Shaping a nanobody against a sigma factor domain

The target is an Actinomycetes protein containing an RNA polymerase sigma factor 70 region 4 type 2 domain. The site is mostly helical, mixing leucines and aromatic rings with glutamates.

Target: MDEPLLLAEEHRQVLDALARLTPRQREVLVLRYWSELTEAQIAEALGVSRGTVKSTASRALVTLEKLLEAAR

Starting nanobody: QVKLEESGGGSVQAGGSLRLSCAASGHTHSLYYMGWFRQVPGKEREGVARISVNSGRTWYADSVRDRFTISQDNAKNTVYLQMNSLKLEDTAIYYCTLENILSVVLGGNKRVWGQGTQVTVSS

Folding the sequences together gives this model.
Amino acid sequence: MDEPLLLAEEHRQVLDALARLTPRQREVLVLRYWSELTEAQIAEALGVSRGTVKSTASRALVTLEKLLEAAR
Amino acid sequence: QVKLEESGGGSVQAGGSLRLSCAASGHTHSLYYMGWFRQVPGKEREGVARISVNSGRTWYADSVRDRFTISQDNAKNTVYLQMNSLKLEDTAIYYCTLENILSVVLGGNKRVWGQGTQVTVSS
């Protein structure tokens, strides 16, 4: 991977922002983007509805975008 | 279910310019990279340019630095590749790409590819 140092700094900022999410929000994003589970699979794993997974992921992403904008 | 729609390819004489466009749909946030790869038949795809939609930071392959510019229209989920001072070696199929930053950072590897658009540079 020949990524420039500036991309590495952005990745660090994303990790810092993830640490500021609620535990449930972070868990949903990790299951979705690292484990690559579908909304249905996440719902089953966490014992919640698919709608709850969807709304939790949506709020988490909005929060991440705001945190990353503030850090710039 | 992200989809990419490329346009702007074509034929041009060496020293000329072209502008490629790529519109993304099917997403609701800005946490992704968009960019361009190119492929000459019989060779591997190579990265050309990338932009972080969230931060606006850019990266360029050495072979195109100072000749190509990647930019974005935040309101339209569209990125552009302005290709100036085109050379014969720039002839290739150009593919728009998208990667979710969370997937990249967390170790997932899902890159979305456009259909490709031909750029032909003649002397």

Numbering runs sequentially along each chain, without an antibody scheme. All structures, and all verdicts on whether binding rises, falls or holds, are computed rather than measured. Each round makes two substitutions in the working design, the best binder so far.

Binder Leu31 in CDR1 packs against target Leu64 and Glu65, and binder Leu102 in CDR3 against target Leu18, Tyr33 and Leu64. Do L31Y and L102V do anything to binding?

Prediction: Yes, they weaken it greatly. No reliable pose emerges. Tyrosine may crowd its space, or valine may fall short of the hydrophobic surface.

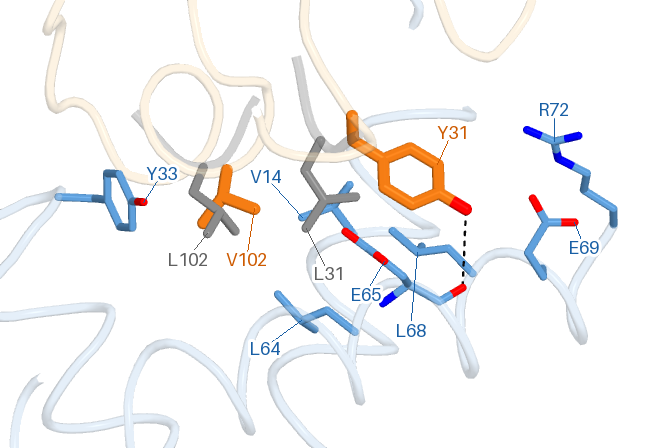
L31Y and L102V near target Tyr33, Leu64 and Glu65, with old side chains gray, new ones orange and target residues blue. Dashes in these pictures mark polar contacts in a single prediction; a bond that most other predictions lack is treated as absent in the text.

Binder Leu106 rests on target Leu18, Val30 and Trp34, its backbone hydrogen-bonding to Trp34. How would you rate L106R together with L31G?

Prediction: Very harmful, most likely. The model cannot place the binder confidently. Glycine removes a packing side chain and arginine brings charge to a nonpolar patch; either could be responsible.

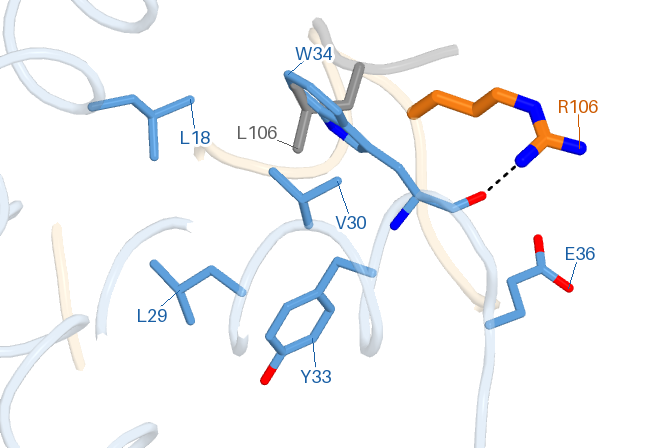
L106R near target Leu18, Val30 and Trp34.

Binder His29 leans on target Leu61, and binder Asn100 on target Tyr33. With H29A and N100F, is binding more or less avid?

Prediction: About equally avid, so the working design stays. Ala29 only grazes Leu61 and Phe100 keeps the Tyr33 contact, suggesting that both positions are tolerant.

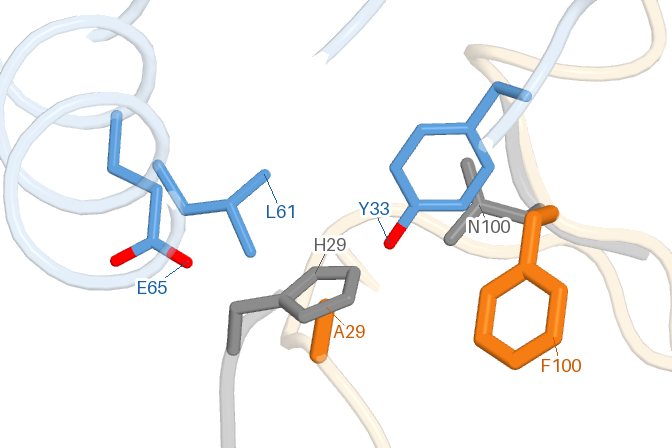
H29A and N100F near target Tyr33 and Leu61.

Binder Ser30 hydrogen-bonds to target Glu65 through side chain and backbone, while the backbone of Asn54 in CDR2 bonds to target Arg72. Do S30R and N54G improve binding?

Prediction: No, it is on a par, and neither is kept. Both backbone bonds survive, perhaps explaining why these side chains can change.

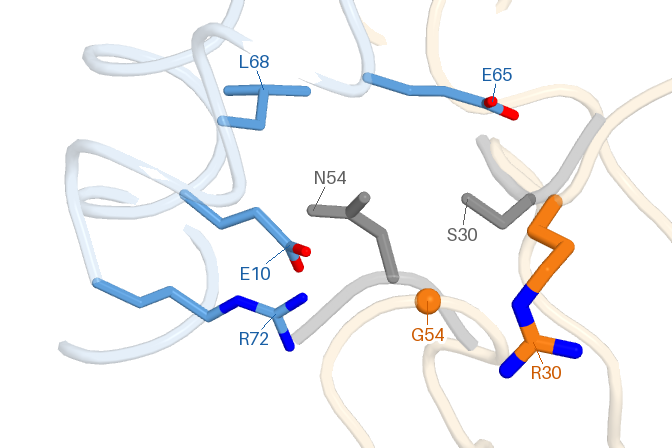
S30R and N54G near target Glu65 and Arg72.

Binder Ser55 hydrogen-bonds to target Glu10, and Leu106 still lies on target Leu18, Val30 and Trp34. Do S55Q and L106F change binding?

Prediction: Yes, they strengthen it, and both enter the working design. Gln55 bonds to target Gln13 and the Leu68 backbone and packs on Arg72. Phe106 gives up the backbone bond but adds target Tyr33. Longer polar reach and a ring among aromatics could both help.

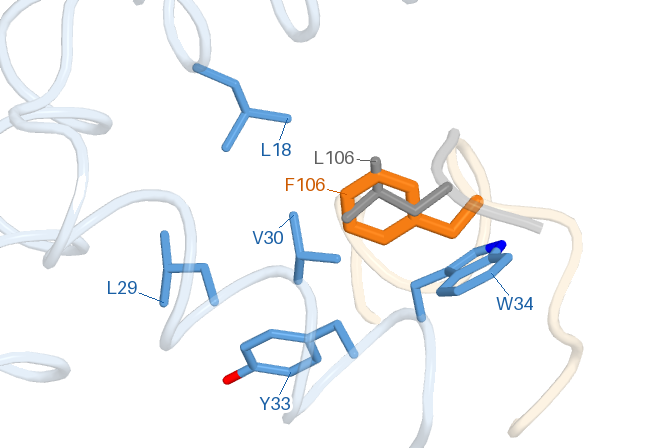
L106F near target Leu18, Val30, Tyr33 and Trp34.

Binder Gln55 now spans target Gln13, Leu68 and Arg72, while Asn100 touches target Tyr33. How do Q55S and N100D rate?

Prediction: Harmful, most likely. Asp100 still meets Tyr33, but Ser55 merely brushes target Glu10 and Arg72. Losing glutamine's hydrogen bonds is a plausible cause, though not an isolated one.

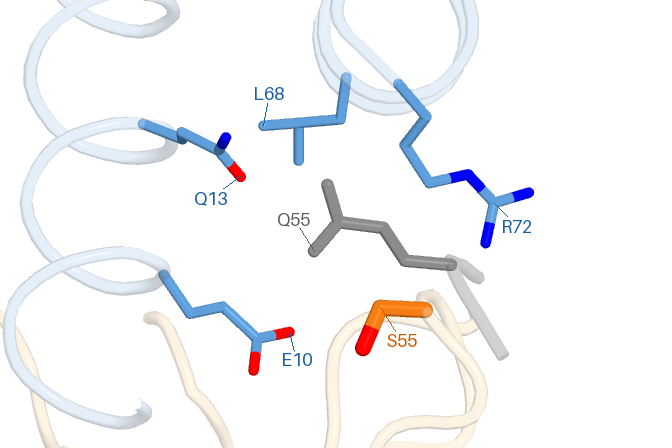
Q55S near target Gln13, Leu68 and Arg72.

Binder Arg50 in CDR2 forms a salt bridge with target Glu10, and Leu31 packs on target Leu64 and Glu65. Does the L31M and R50T variant bind more or less avidly?

Prediction: Less avidly. Met31 adds target Leu68, but Thr50 scarcely reaches the target. The lost charge pair may outweigh the extra packing.

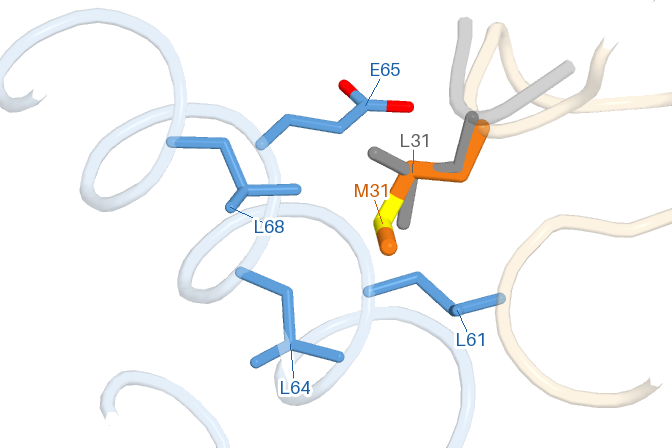
L31M near target Leu64, Glu65 and Leu68.

Binder Leu102 and Phe106 share target Leu18 and Tyr33 within one hydrophobic patch. Is binding improved by L102Q and F106T?

Prediction: No, it declines sharply, leaving no trustworthy pose. Polar side chains probably cover this oily surface poorly.

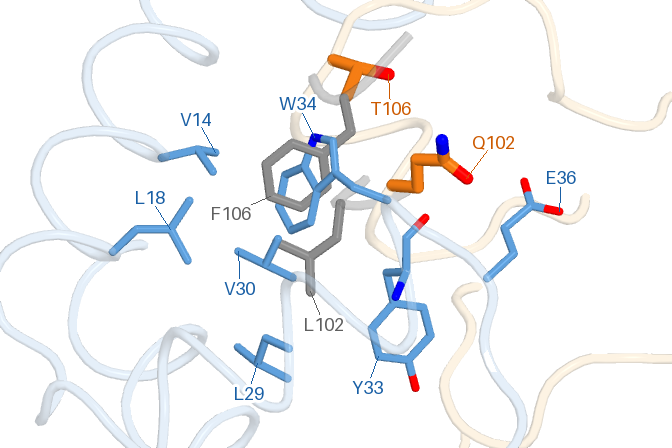
L102Q and F106T near target Leu18, Tyr33 and Trp34.

Binder Val105 nestles against target His11, Val14 and Leu15, and His29 against target Leu61. Do H29Y and V105W affect binding?

Prediction: Yes, they weaken it severely. With no dependable pose to inspect, we can only suspect crowding, especially where tryptophan replaces a compact valine.

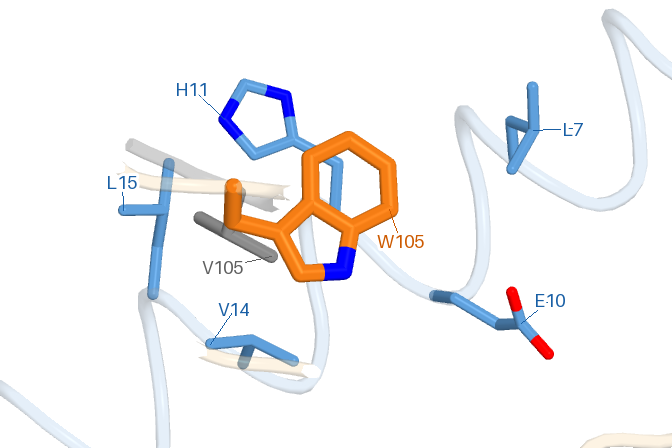
V105W near target His11, Val14 and Leu15.

Binder Arg57 lightly touches target Glu10, Gln13 and Arg72, while Phe106 covers target Leu18, Val30, Tyr33 and Trp34. What is your rating of R57L with F106W?

Prediction: Harmful, most likely. Yet Leu57 packs on target Leu6 and Trp106 adds Leu29, so the contacts do not explain the decline.

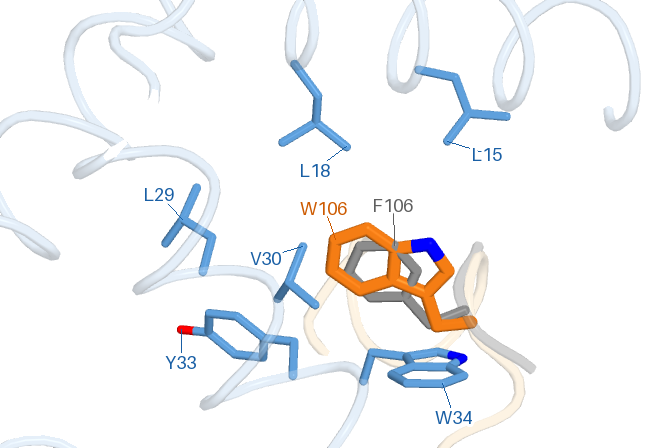
F106W near target Leu29, Tyr33 and Trp34.

Binder Gly56 has no lasting target contact, whereas Leu102 sits on target Leu18, Tyr33 and Leu64. Do G56N and L102A make binding more or less avid?

Prediction: Far less avid, with no credible pose. Every replacement of Leu102 so far has gone this way, suggesting that its size and nonpolar character matter, though each came with another substitution.

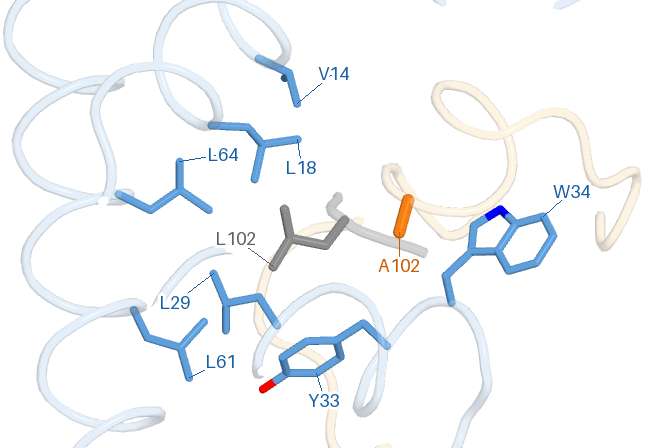
L102A near target Leu18, Tyr33 and Leu64.

Binder Asn100 touches target Tyr33, and Gly108 in CDR3 has no regular partner. Do N100D and G108N improve on the working design?

Prediction: Yes, binding improves, and both are carried forward. Asp100 hardly touches Tyr33, but Asn108 bonds to the backbone of target Tyr33 and Trp34 and packs on Glu36. An amide suits exposed backbone, making Asn108 the likelier contributor, although it is not tested alone.

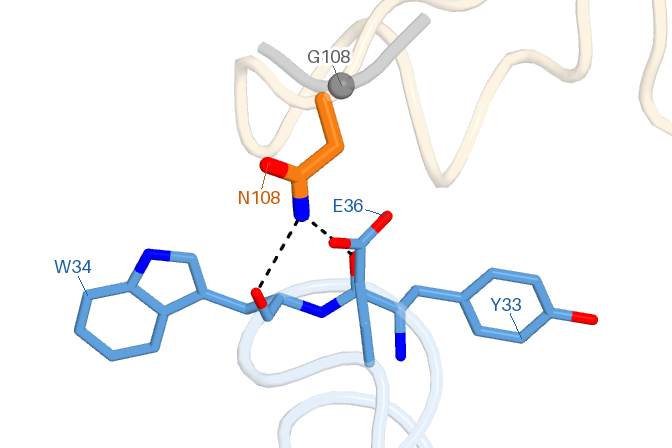
G108N near target Tyr33, Trp34 and Glu36.

Binder His29 now hydrogen-bonds to target Tyr33 besides touching Leu61, and Ser52 in CDR2 grazes target Glu10. Do H29S and S52N do anything to binding?

Prediction: Not really, and the working design stands. Ser29 keeps Leu61 without the bond, and Asn52 still only grazes Glu10. The histidine's bond seems dispensable.

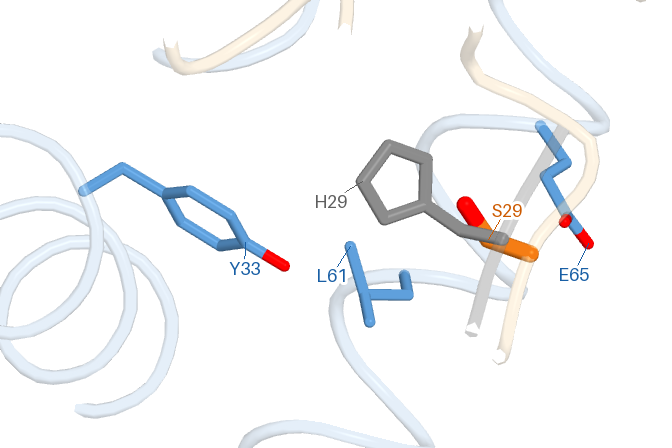
H29S near target Tyr33 and Leu61.

Binder Glu99 makes no consistent target contact, and Ser52 just reaches target Glu10. How would you judge S52N with E99V?

Prediction: Neutral, most likely, so neither is adopted. Val99 finds no partner and Asn52 stays marginal, which probably leaves little to gain or lose.

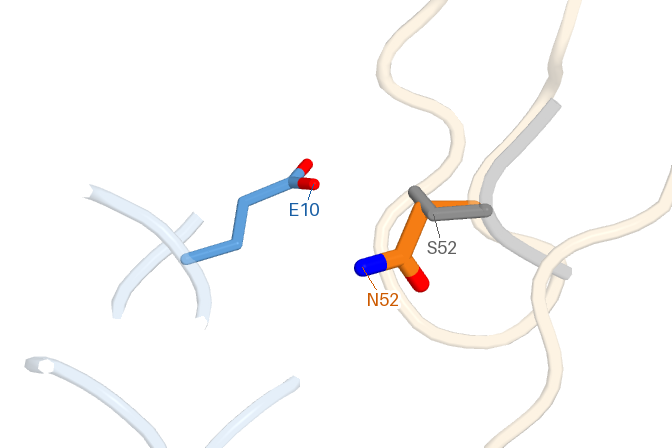
S52N near target Glu10.

Binder Val104 in CDR3 skims target His11, while His29 meets target Tyr33 and Leu61. With H29S and V104S, does the binder hold more or less avidly?

Prediction: About equally, and the pair is set aside. Ser104 gains a hydrogen bond to His11, while Ser29 loses its hold on Tyr33 and barely reaches Leu61. The effects may cancel, or both may be small.

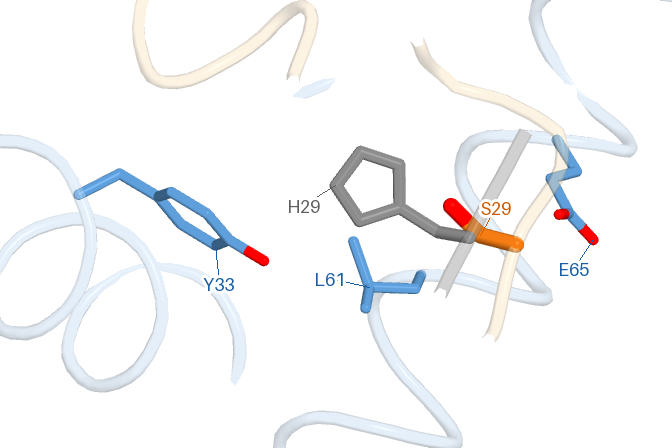
H29S near target Tyr33, Leu61 and Glu65.

Binder Arg50 now makes salt bridges with target Glu3 and Glu10 and packs on Leu7, while Asn108 bonds to the target backbone at Tyr33 and Trp34. Is binding better with R50K and N108F?

Prediction: No, it falls steeply. Lys50 only brushes Glu3, and Phe108 packs on Trp34 and Glu36 without hydrogen bonds. Either loss could matter, and charge alone seems not to reproduce arginine's contacts.

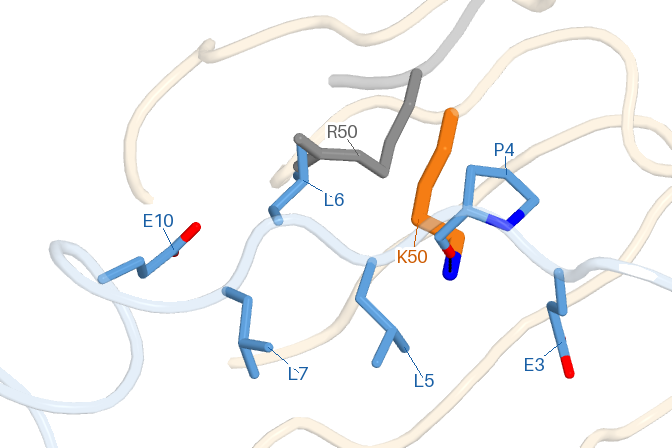
R50K near target Glu3, Leu7 and Glu10.

Binder Ser52 and Val104 make only faint contact with target Glu10 and His11, respectively. Do S52N and V104S together alter binding?

Prediction: Yes, they strengthen it, and both are kept. Asn52 packs on Glu10 and Ser104 hydrogen-bonds to His11, polar groups meeting polar neighbors. Each appeared earlier in neutral pairs, so the gain may need both.

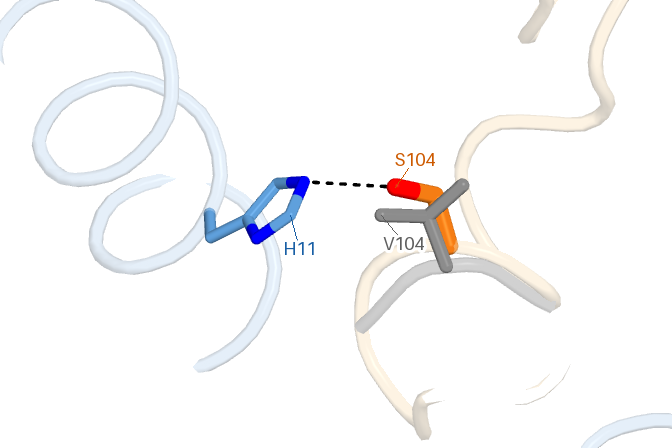
V104S near target His11.

This last working design is the best overall. It carries S52N, S55Q, N100D, V104S, L106F and G108N, has a confidently modelled interface, and is predicted to bind far better than the start.

Final nanobody: QVKLEESGGGSVQAGGSLRLSCAASGHTHSLYYMGWFRQVPGKEREGVARINVNQGRTWYADSVRDRFTISQDNAKNTVYLQMNSLKLEDTAIYYCTLEDILSSVFGNNKRVWGQGTQVTVSS

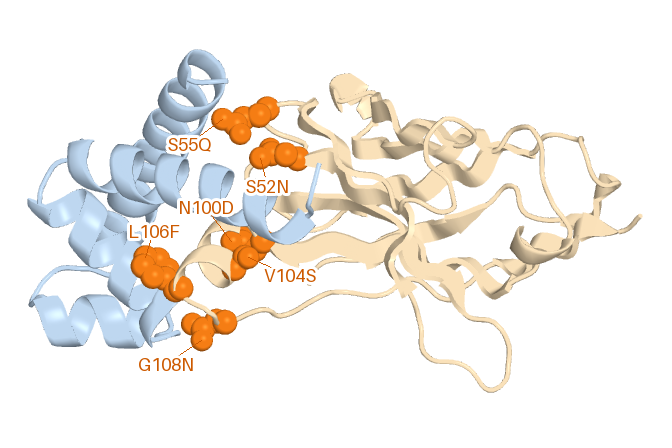
The final complex, with the target pale blue, the binder pale orange and side chains differing from the start as orange spheres.

What does this target want? The predictions favor a hydrophobic core in the binder: Leu102 and Phe106 over target Leu18 and Tyr33, a compact Val105 against Val14 and Leu15, and Leu31 along Leu64 and Leu68. Around it, they favor binder Arg50 facing the target's glutamates, Gln55 reaching Gln13, Asn108 bonding to the backbone at Tyr33 and Trp34, and Asn52 with Ser104 beside Glu10 and His11. Binder positions 29, 30, 54, 99 and 100 appear more forgiving.

Since substitutions came in pairs, each single preference is an inference. Still, the predictions argue against shrinking Leu102, putting polar or charged groups in the core, using tryptophan at 105 or 106, and replacing Arg50, even with lysine.